Mutating a minibinder against a bacterial Aha1-like protein

The target was a bacterial protein annotated as an activator of Hsp90 ATPase homologue 1/2-like C-terminal domain-containing protein, possibly just one domain of it. The site combined loops, strands and a helical stretch.

Target sequence: MGTLTDQRTRNNVHTPAPDEIRITRVFNAPRELVWQAWTTPAMLVHWFGCAAFSIIDAVADVRVGGRWRVVMRAPDGVDYPAYGEYTTVRPVEHLAFTHQWEKQVVEVNPANHRTQVTVDLHDEGQHTRMEFRQTGLATEASRDSHIGGWCDSMDALGAALGARFRT

Starting 65-residue minibinder: MTLAEVAKSGNRELVIDYLVRAARRRAERAGGARAEEIRRRMSAERLQRLSDEELVRLAEWLERQ

Structure prediction before any mutation:
């Protein structure tokens, strides 16, 4: 069992509805750096995806109505583009965007199925508490299939904030 | 990166999609009864019902094929 600090720096996952994921996590980084990690394509390529798949392209026009797209590449060269549009941008505090896959991923994740993501960042001194929410997932199976990927991404983000992004 | 290393990543649906493709390629090379065994063990329907630990073990098995 980890300490209270250890539990807060892990992914705390809740599924309050069949189409909804919530993740709360405290990062050992200032809110501005966490914001930059979410909004800077050069930083996204280091954490926003699956540990086994490389991110070969990332674009983000971070403004209401702006578009984002990230392409993950499997070790056999097959690409999995995800994309969306920013719906709310409150710098350093709150980011909201749509999220969907360009193609079907197995039976449970349909192509072009729009979901909504929100990310709230709360200043806690030298730390940042992030509250992540995704809604509108197609089915409970689709919801459950996204949890692992987001948790993998959040672990990579935490590692990067503690190392690569500190300059 | 080995199939087992891929199977340990957290994005389960991408992992399953990758393993199904890897299995298809190995079955095509093997032919005959071995190919049928690979296709039976590595169907998307079956993989979606496995635990994470079972998925890793099956990826290790596939690596040897």

All structures and outcomes here were predicted, and none came from measurements. Each mutant was compared with the baseline, the best design up to that point. Binder residues discussed here are numbered below 50, and target residues from 50 upward.

D17E, in binder helix 2, gave a predicted loss. Aspartate had packed against target Y80 and hydrogen-bonded to it. The longer glutamate kept both interactions and added a bond to the V106 backbone, so its contacts did not explain the loss.

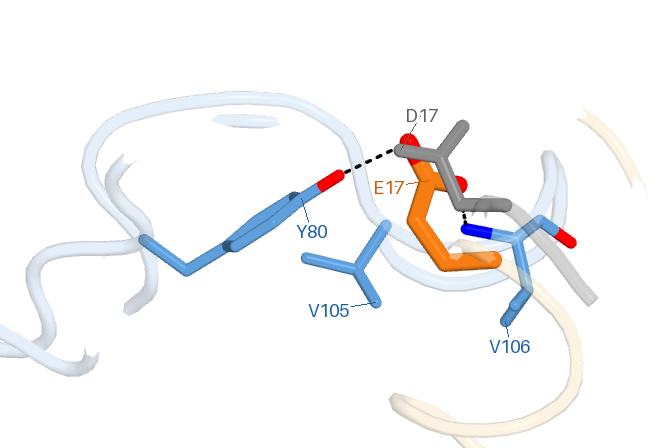
D17E beside target Y80, V105 and V106, with the old side chain gray, the new one orange and target residues blue. The close-ups each come from a single predicted structure, whose polar contacts are dashed; the description keeps to bonds found in a majority of the models.

Y18W, next along the helix, made the design far less likely to bind, by the model. Tyrosine had rested on the target loop at P75 and D76, whereas the mutant could not be placed reliably. Tryptophan's double ring was probably too bulky.

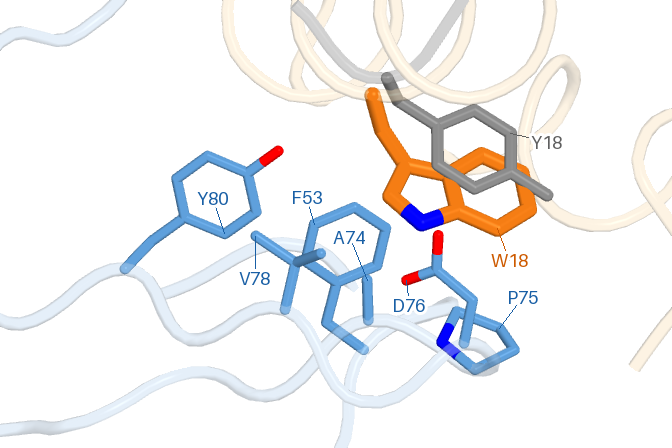
Y18W near target F53, P75 and D76.

V6N, in helix 1, left the prediction essentially unchanged and was not kept. Polar asparagine touched target A52 as valine had, suggesting that this contact did not require a hydrophobic side chain.

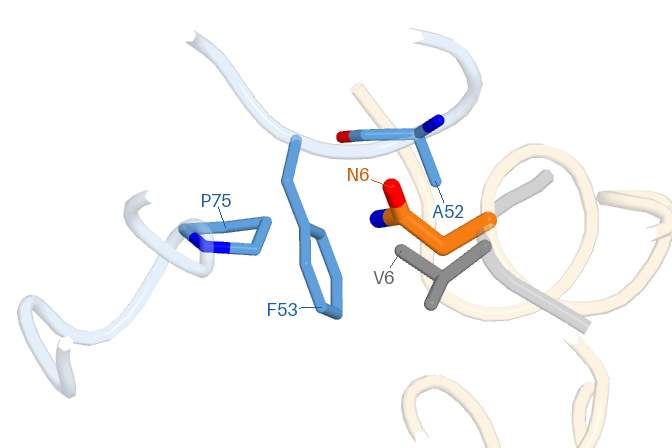
V6N near target A52, F53 and P75.

L14G with Y18A produced a large predicted loss, with no dependable placement. L14 had nestled among target F53, M72, Y80 and V105, and Y18 against P75 and D76. Stripping both side chains presumably removed too much packing surface, though their shares could not be separated.

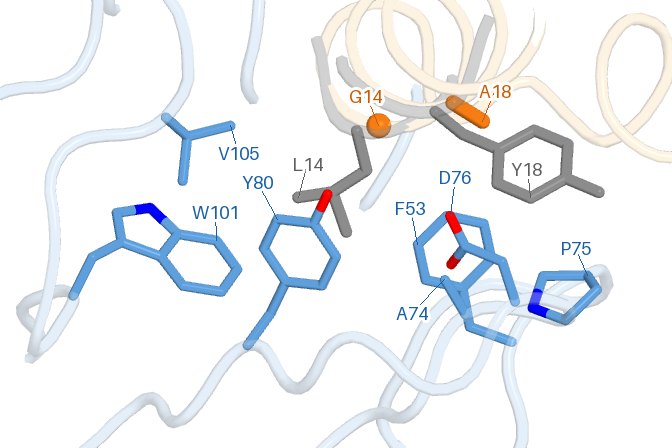
L14G and Y18A laid onto the earlier pose, near target F53, P75, Y80 and V105.

R12T, in the loop before helix 2, brought a large predicted gain and became the baseline. Arginine had made no steady contact, while threonine settled against target G148 and G149. Glycines leave a helix's backbone exposed, which may have let the smaller residue come close. Binder E13 also gained contacts with W101 and V105, and D17 bonded to the V106 backbone.

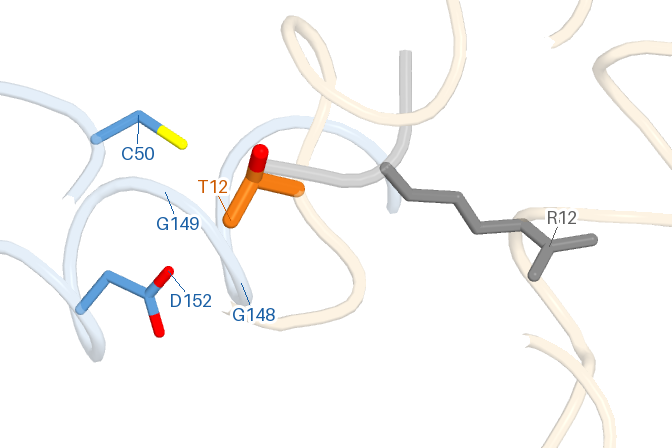
R12T near target G148, G149 and D152.

With E13H in helix 2 and A44E in helix 4, the design was more likely to bind, by the model, and both were carried forward. Histidine kept glutamate's packing on target W101, V105, S145 and H146 and its backbone bond to S145, while adding contact with V106 and a hydrogen bond to N109. E44 stayed against V106 and bonded to the backbone of E107, despite their like charges. Either mutation, or both, could have been responsible.

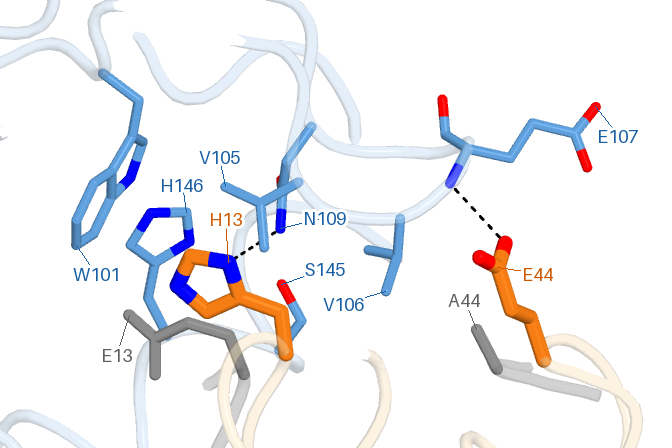
E13H and A44E near target W101, V106, E107 and N109.

Y18L led to a predicted loss. Leucine still touched target P75 and D76 and also reached F53, but binder S9 lost its hydrogen bond to the A52 backbone. A branched side chain may have fitted against the proline less well than a flat ring.

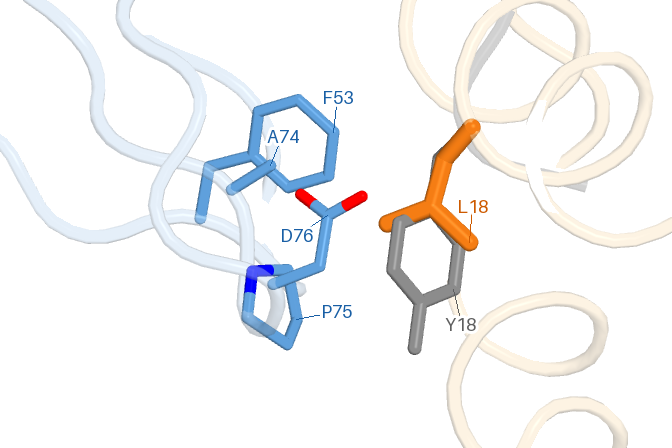
Y18L near target F53, P75 and D76.

The mutant combining R21K and E44Y was less likely to bind, by the model. From helix 2, R21 had formed a salt bridge with target D76, packed against V78 and hydrogen-bonded to Y80. Lysine, with the same charge but no broad guanidinium group, only grazed V78 and Y80. Y44 lay along V106 to V108 without the bond to E107, so both positions had given up polar interactions.

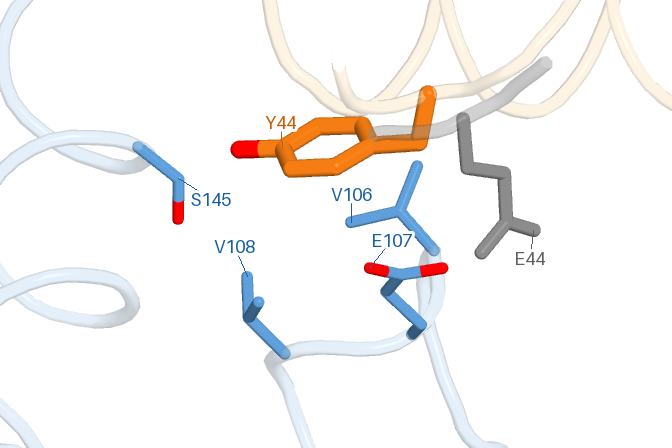
E44Y near target V106, E107 and V108.

Y18F made little difference to the prediction, and tyrosine stayed. Phenylalanine covered target P75 and D76 as before, which suggested that the ring mattered more than the hydroxyl.

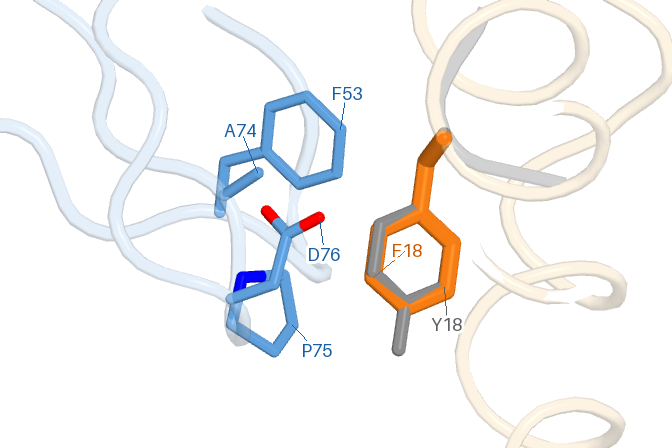
Y18F near target A74, P75 and D76.

For D17Y, the predicted loss was large. Aspartate had bonded to target Y80 and fitted against Y80 and V105, but with tyrosine no convincing complex emerged. There was probably too little room for a ring.

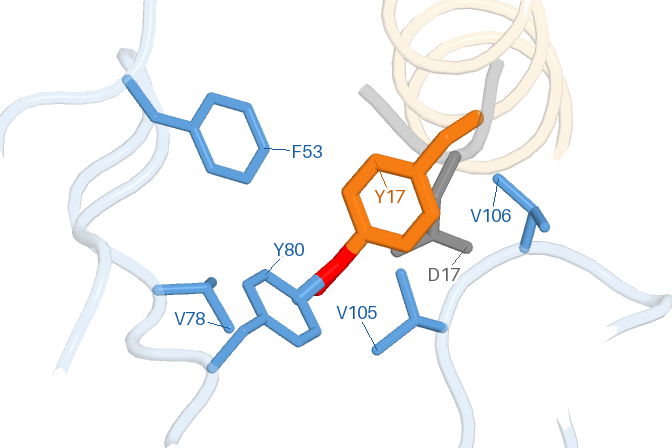
D17Y near target Y80, V105 and V106.

D17F together with Q48Y was far less likely to bind, by the model, and its placement was again uncertain. Q48, in helix 4, had only brushed target V106 and V108. Phenylalanine could not supply D17's hydrogen bond to Y80, and the previous mutant made it the likelier cause, although it was not tested alone.

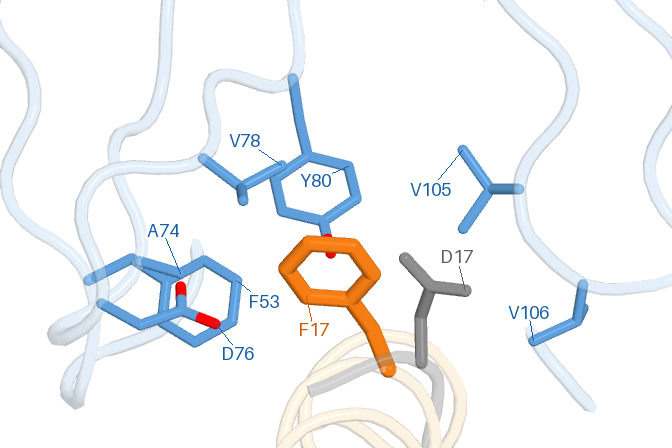
D17F laid onto the earlier pose, near target Y80, V105 and V106.

L14H registered a predicted loss. Leucine had contacted target F53, Y80, W101 and V105; histidine kept the aromatic neighbors but exchanged V105 for M72. Putting a polar ring in such hydrophobic surroundings may have been costly.

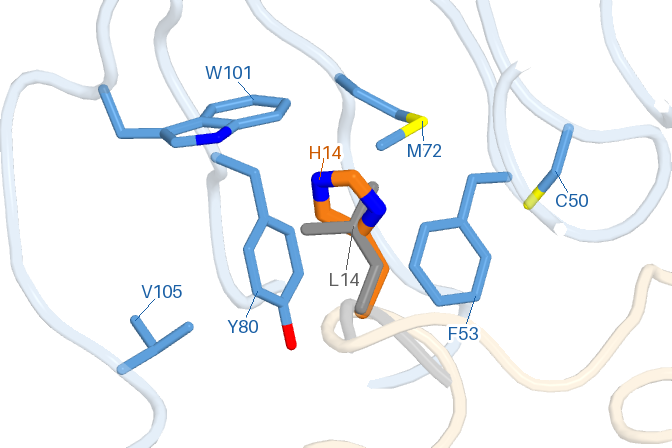
L14H among target F53, M72, Y80, W101 and V105.

Pairing D17Q with R21Y caused a large predicted loss, and the binder sat differently on the target. Q17 left Y80 and merely skimmed A51, A52 and D152. Y21 packed widely and hydrogen-bonded to D76 and Y80, but could not form a salt bridge. The new contacts apparently did not compensate for the original polar network.

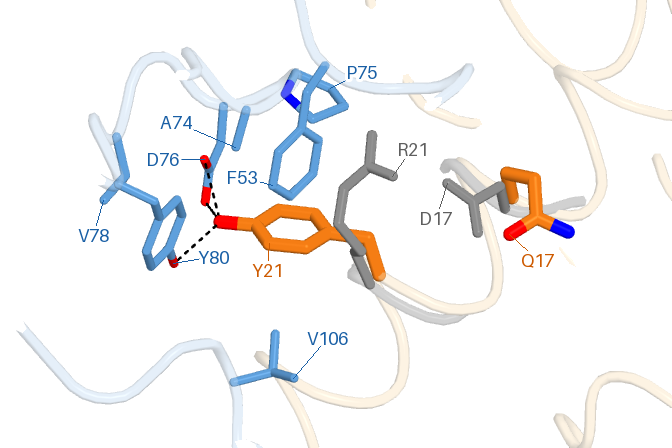
D17Q and R21Y near target D76, V78 and Y80, with the old binder laid onto the new pose.

T12Q made the design more likely to bind, by the model, and entered the baseline. Glutamine preserved the contacts with target G148 and G149, reached C50 and hydrogen-bonded to D152. Its neutral amide seemed to offer useful extra reach, so small size alone was not what this position needed.

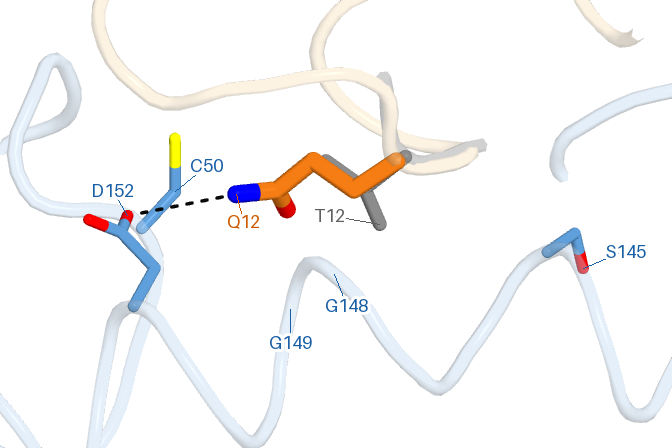
T12Q near target C50, G148, G149 and D152.

Y18I resulted in a large predicted loss. Isoleucine touched target F53 and A74 instead of P75 and D76, and binder Q12 lost its bond to D152. Branching close to the backbone may have kept the side chain off the loop and disturbed the wider fit.

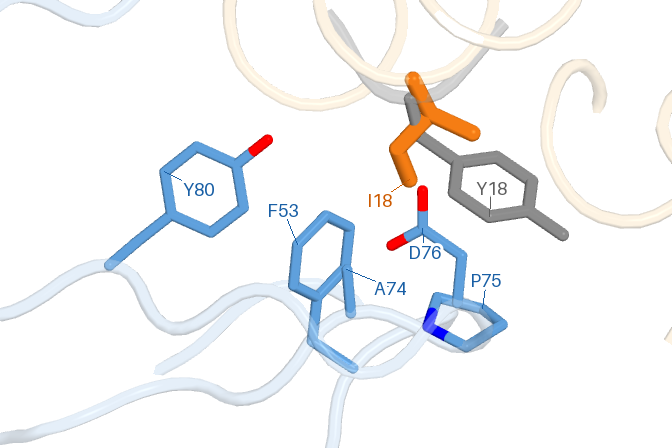
Y18I near target F53, A74, P75 and D76.

Y18I combined with Q48Y was also far less likely to bind than the baseline, by the model. Y48 rested on target V106 and V108, where glutamine had only grazed V108, but I18 again left P75 and D76. The added packing did not rescue the design.

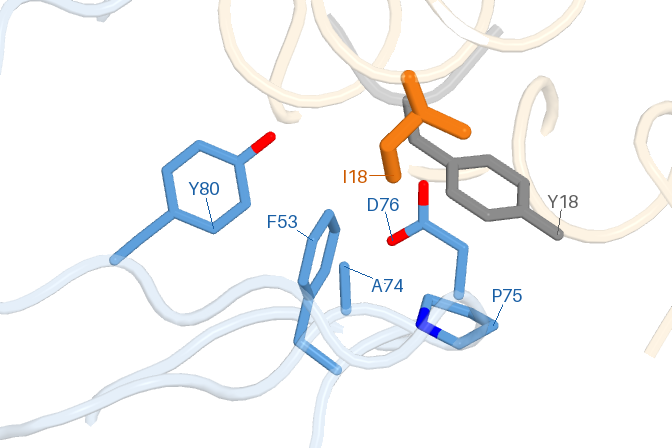
Y18I in the double mutant, near target F53, A74, P75 and D76.

The best design carried R12Q, E13H and A44E. It had a confidently predicted interface and represented a large predicted gain over the start.

Final sequence: MTLAEVAKSGNQHLVIDYLVRAARRRAERAGGARAEEIRRRMSEERLQRLSDEELVRLAEWLERQ

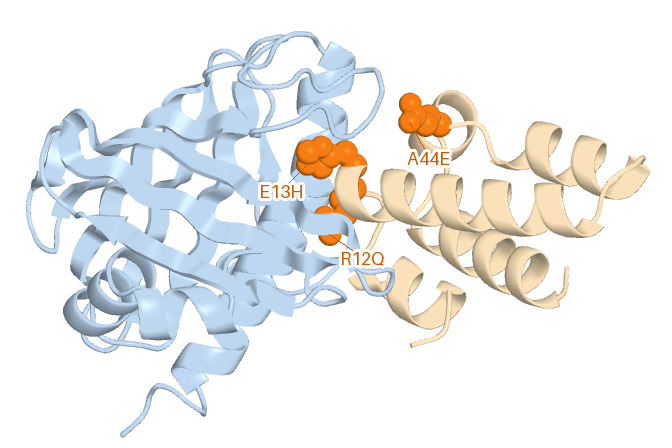
The final complex, with the target pale blue, the binder pale orange and side chains that differ from the start as orange spheres.

Overall, the predictions favored an interface carried by binder helix 2 and the loop before it. At position 12 they preferred a neutral polar residue against target G148 and G149, especially a glutamine reaching D152. Along the helix they favored hydrophobic leucine at 14 among the target's aromatic residues, short aspartate at 17 bonding to Y80, and tyrosine or phenylalanine at 18 against P75 and D76. Arginines at 21 and 25 paired with D76, though R21 was changed only in double mutants and R25 never. H13 and E44, favored as a pair, engaged the target loop from V105 to N109.

The predictions argued against histidine at 14, longer or aromatic residues at 17, and tryptophan or aliphatic residues at 18. Extra contacts alone were a poor guide, and the predicted gains came from adding interactions while this central set stayed in place.